Q: The target is a putative AraC/XylS family transcriptional regulator from Bradyrhizobium.

Target sequence: MNRLLTATDLVSASPKPSPAATGVAGVASSGLEPLHRHALIRTSSAEVLRDLASRKLGAERIDFRHAERFEAVVNLIELQTIGLAFGTTTCDMVSDHRPADFIRLQIAMRGRAVSCARGDATDVNEQQFAVAPAGVPWQMACQGGHRRLTLRLDPKVLRERLAALVGVPPRADYAIDAAIPSADPQARSLLRLLEFLTTQLSEQDAAFPVAVYRELEDAVHVAFLCASRHRFRDMLIDPAPMPEFGLVKRLEDYIEANWREPITIERLAREAGVSARSIFRVFERVRGYSPMAFAKAVRLRRAHEMLRSGDPAVTVAAAAAACNFTNAGHFARYYRATFGELPSATAARSARS

Starting minibinder: MSEKERRKRVLKMYQEFFAEYYEKNKDDLSPELKEAFEDFIKKGDMDTVEKLGKAINKNYDKIKGLVNLEFYLALMVAKIEELEEEEKEEE

A: All structures and outcomes here come from computation, not from laboratory measurement.

Q: The first trial changes binder Asn57 to Tyr. The asparagine, on helix 3, hydrogen bonds to target His304, Glu341 and the backbone of Phe339. What happens?

A: The design ranks far worse, and the model cannot place it reliably. The large ring probably does not fit where the small amide makes its bonds.

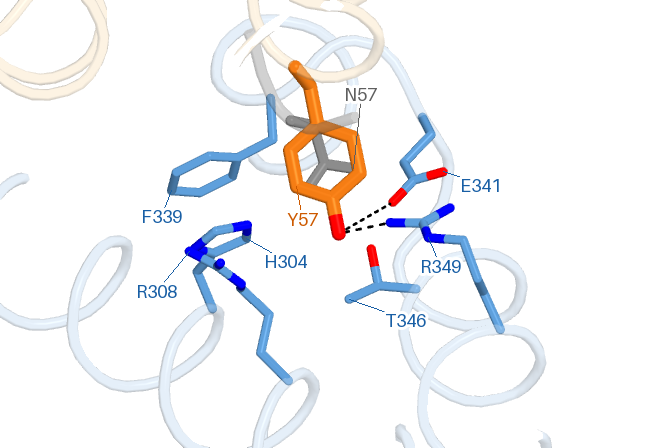
Binder Asn57 to Tyr, with the old side chain in gray, the new in orange, and target residues including His304, Phe339 and Glu341 in blue. Dashes in these pictures mark polar contacts in a single prediction; the text counts only contacts that most of the models share.

Q: What about Asn57 to Ser, with the same bonds at stake?

A: It comes out behind in the prediction. Serine keeps only the bond to target His304, and binder Glu81 loses contact with target Tyr334. Serine seems too short to reach asparagine's other partners.

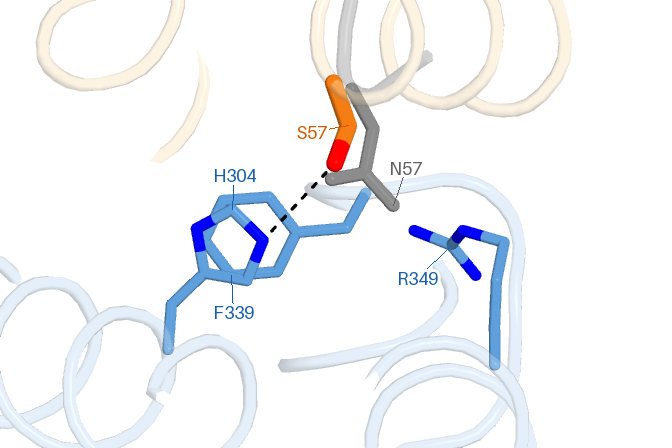
Binder Asn57 to Ser near target His304 and Phe339, with the old binder overlaid on the new pose.

Q: On helix 4, binder Leu75 rests against target Tyr289, Phe294 and Ala297. How does Leu75 to Ser fare?

A: It is far less likely to bind, by the model, and no dependable arrangement emerges. A small polar group presumably leaves this hydrophobic patch uncovered.

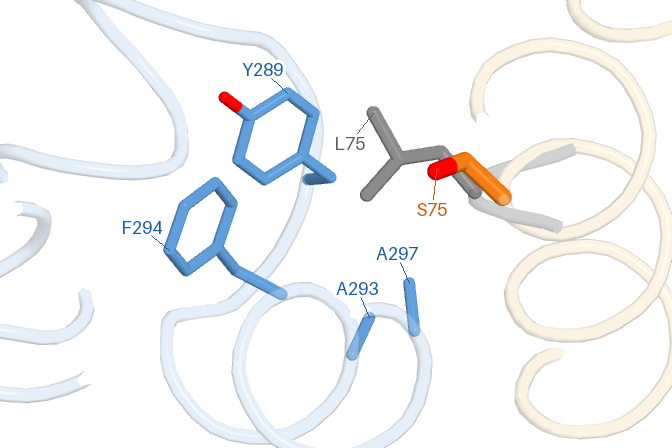
Binder Leu75 to Ser, overlaid on the earlier pose, beside target Tyr289, Phe294 and Ala297.

Q: Its neighbour Ala74 touches target Ala297, and its backbone hydrogen bonds to target Tyr334. What does Ala74 to Phe do?

A: It brings a large predicted loss. The binder's placement becomes uncertain, probably because the helix lies too close to the target to admit a ring here.

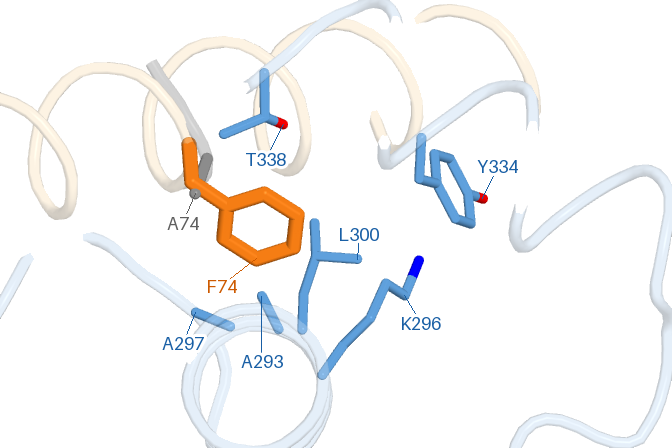
Binder Ala74 to Phe among target Ala297, Leu300 and Tyr334.

Q: Binder Glu50, on helix 3, lies against target Arg336 in a salt bridge. What follows from Glu50 to Arg?

A: The design ranks better and becomes the current lead. Arg50 only grazes target Arg336, Ala337 and Gly340, and binder Phe17 leaves target Pro169. These contacts do not explain the gain.

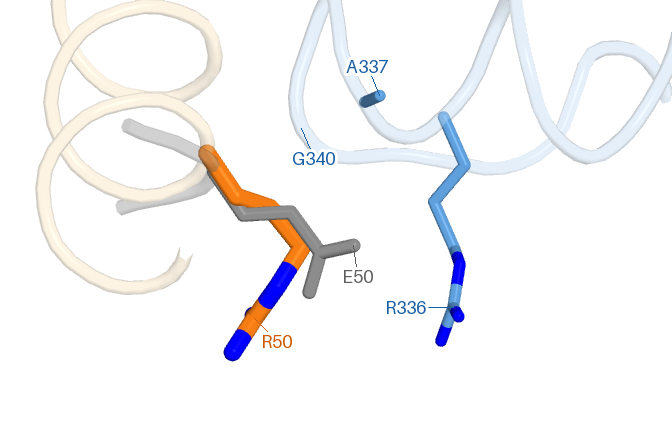
Binder Glu50 to Arg beside target Arg336, Ala337 and Gly340.

Q: The next trial combines binder Met13 to Arg, Lys54 to Arg, Asn68 to Ser and Leu73 to Met. Lys54 rests on target Gly340 and shares a backbone hydrogen bond with Phe339. Met13 brushes target Arg287, Leu73 brushes target Thr338, and Asn68 has no lasting partner. What is the result?

A: The modelled interaction gets weaker. Arg54 keeps lysine's contacts and adds a salt bridge to target Glu341, while binder Asn57 settles against target Phe339. Arg13 skims target Val168 and Pro169, Met73 skims Thr338, and Ser68 stays free. The contacts offer no clear cause, and no single mutation can be blamed.

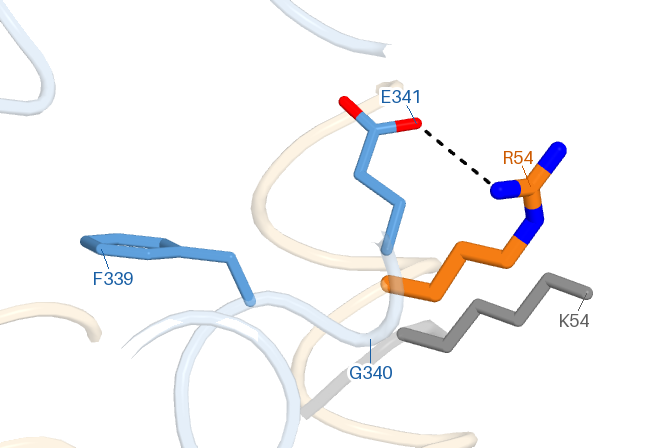
Binder Lys54 to Arg with target Phe339, Gly340 and Glu341.

Q: Binder Glu70, on helix 4, leans on target Phe339. How about Glu70 to Gln?

A: That is a predicted gain, and Gln70 joins Arg50 in the current lead. It keeps the Phe339 contact and hydrogen bonds to the backbone of target Thr338. Binder Phe17 also regains target Pro169, and binder Asn57 packs against Phe339. The likely advantage is that an amide can donate a hydrogen bond to a backbone carbonyl, which a carboxylate cannot.

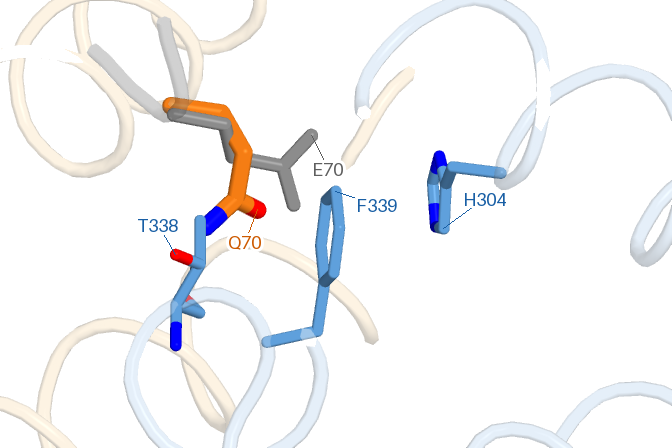
Binder Glu70 to Gln near target His304, Thr338 and Phe339.

Q: Further along that helix, Val77 sits against target Tyr334 and Ala337. What comes of Val77 to Phe?

A: It falls far behind in the prediction. The ring keeps those partners and adds target Thr338, while binder Arg50 loses target Ala337. The extra bulk may disturb how the helices sit together.

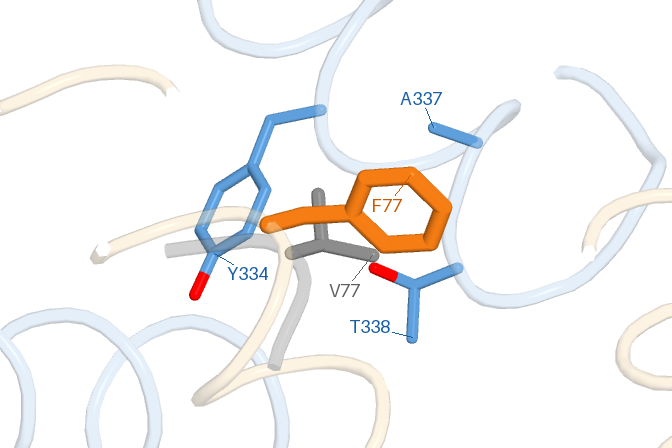
Binder Val77 to Phe with target Tyr334, Ala337 and Thr338.

Q: Now take binder Phe17 to Tyr, Phe71 to Trp, Ala74 to Met and Leu75 to Val together. Phe17, on helix 1, touches target Pro169, and Phe71, on helix 4, contacts target Phe294, Ala297, Val298 and Arg301. Ala74 and Leu75 have their original partners. Where does this land?

A: It ranks far worse. Tyr17 and Trp71 keep the same partners. Met74 keeps its backbone bond but trades target Ala297 for Arg301, Thr338 and Phe339, and Val75 holds only target Tyr289. Binder Gln70 loses its hydrogen bond, though Tyr60 gains one to target Arg308 and Glu82 packs against target Ala293. Disrupted packing around Ala297 is a plausible cause, but the mutations are not separated here.

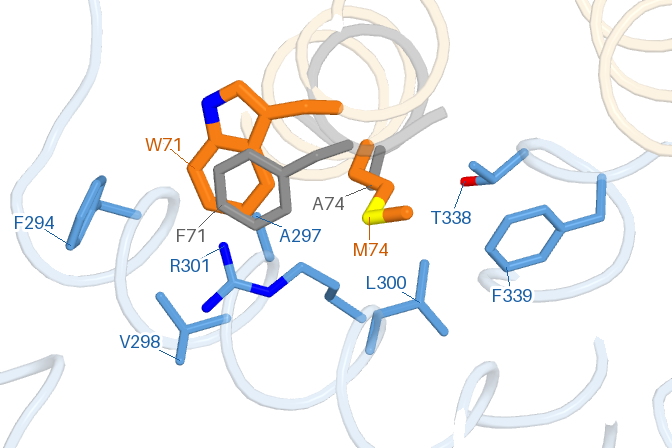
Binder Ala74 to Met and Phe71 to Trp among target Phe294, Ala297, Arg301, Thr338 and Phe339.

Q: Binder Glu81, on helix 4, forms a salt bridge with target Lys296 and touches Tyr334. What does Glu81 to Asp do?

A: The prediction is about level, so the current lead stays. Asp81 keeps the bridge but not Tyr334, and the binder loses Phe17's contact and Gln70's hydrogen bond. Side chain length seems to matter little here.

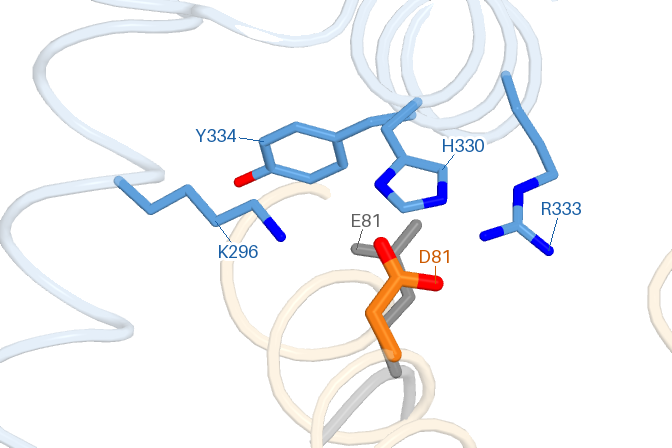
Binder Glu81 to Asp near target Lys296, His330 and Tyr334.

Q: Another trial joins binder Glu3 to Ala, Phe17 to Met, Arg50 to Glu and Lys79 to Ser. Glu3 has no regular partner, Phe17 touches target Pro169, Arg50 lies against target Ala337 and the like-charged Arg336, and Lys79 forms a salt bridge with target Glu284. How does it do?

A: The modelled interaction gets stronger, making this the current lead. Glu50 keeps the packing and restores the salt bridge to Arg336. Ala3 and Met17 make no lasting contact, Ser79 grazes target Tyr289 and Ala293, and Gln70's hydrogen bond disappears. Relieving charge repulsion may help, but the opposite swap also came out ahead earlier, so Glu50 cannot be given the credit.

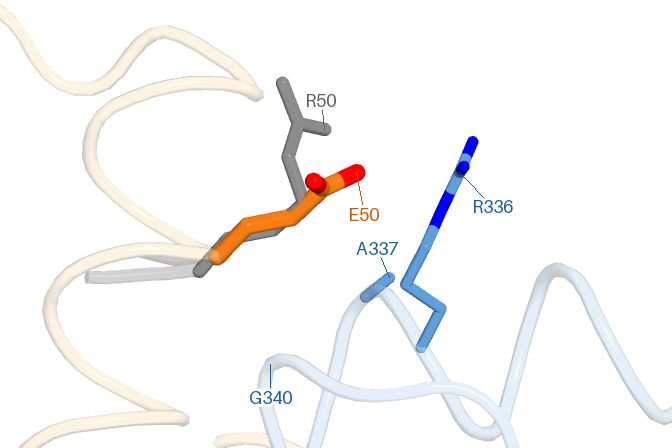
Binder Arg50 to Glu beside target Arg336, Ala337 and Gly340.

Q: What about binder Phe71 to Ile, replacing the ring that contacts target Phe294, Ala297, Val298 and Arg301?

A: The predicted loss is large. Isoleucine reaches only Arg301, which suggests that a shorter, branched side chain cannot span this largely hydrophobic surface.

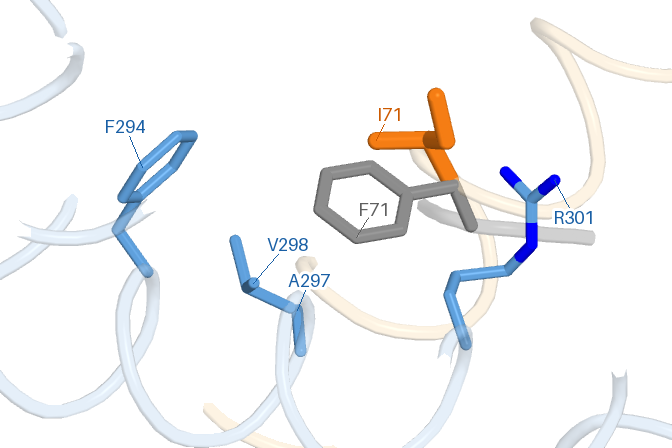
Binder Phe71 to Ile with target Phe294, Ala297, Val298 and Arg301.

Q: Binder Leu73, on helix 4, only brushes target Thr338. What happens with Leu73 to His?

A: It ranks worse. Histidine lies more fully against Thr338, and binder Glu81 regains target Tyr334, so the contacts leave the loss unexplained. Histidine's lower tendency to form helices might contribute.

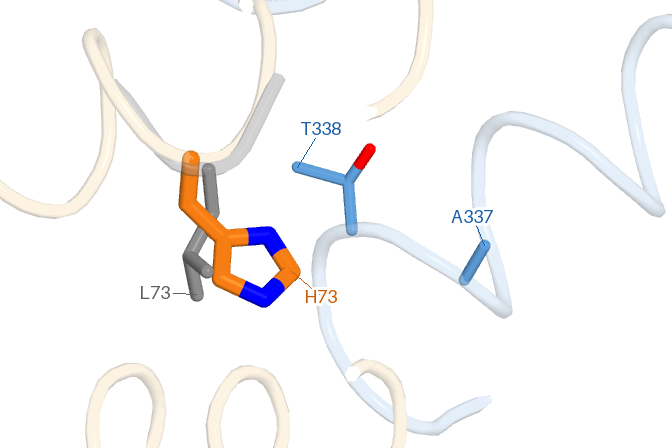
Binder Leu73 to His near target Ala337 and Thr338.

Q: In the current lead, binder Glu81 has just its salt bridge to target Lys296. How does Glu81 to Asp fare in this setting?

A: The ranking is essentially unchanged, and Glu81 stays. Asp81 has no stable partner, while binder Gln70 recovers its bond to target Thr338. The salt bridge appears dispensable, unless that bond compensates.

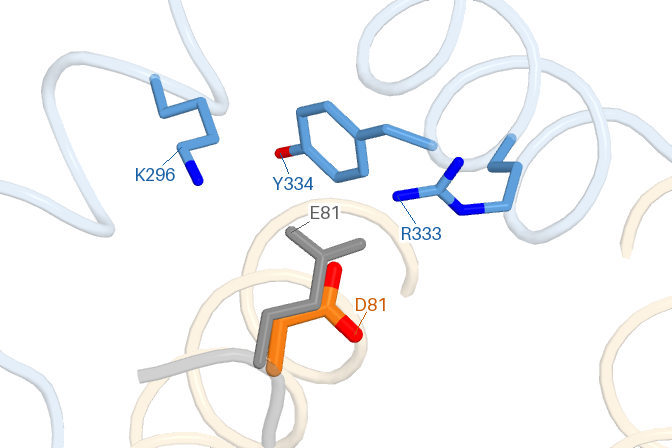
Binder Glu81 to Asp with target Lys296, Arg333 and Tyr334.

Q: Which design is best overall?

A: The current lead, which ranks far better than the start and has a confidently predicted interface. It carries Glu3 to Ala, Phe17 to Met, Glu70 to Gln and Lys79 to Ser, with position 50 back at glutamate.

Final sequence: MSAKERRKRVLKMYQEMFAEYYEKNKDDLSPELKEAFEDFIKKGDMDTVEKLGKAINKNYDKIKGLVNLQFYLALMVASIEELEEEEKEEE

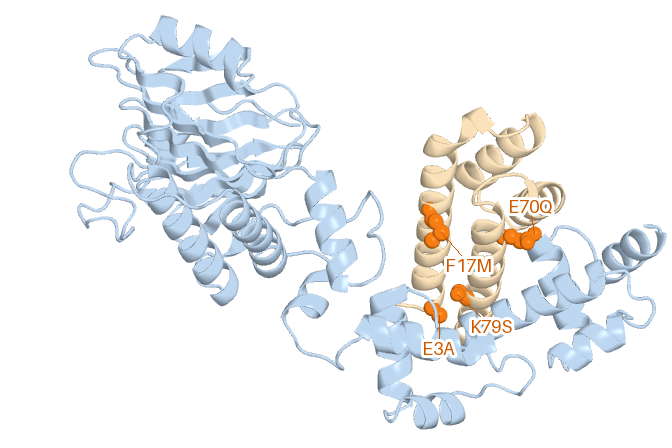
The final complex, with the target in pale blue, the binder in pale orange and side chains that differ from the start as orange spheres.

Q: So what does this target want from a binder?

A: The predictions favor a closely fitted hydrophobic face on binder helix 4. That means an aromatic ring at 71 and leucine at 75 over target Phe294 and Ala297, with compact Ala74, Val77 and the unvaried Ala78 near target Tyr334. They also favor neutral amides at binder positions 57 and 70, by target His304 and Phe339. Binder Tyr60 and Glu82 add hydrogen bonds to target Arg308 and Ser290 respectively, though no trial tests them. Position 81 accepts either acidic residue, and the preferred charge at 50 is unsettled.

By the model, the things to avoid are bulky rings at 57, 74 and 77, serine at 57 or 75, isoleucine at 71 and histidine at 73. Added contacts alone do not ensure a predicted gain.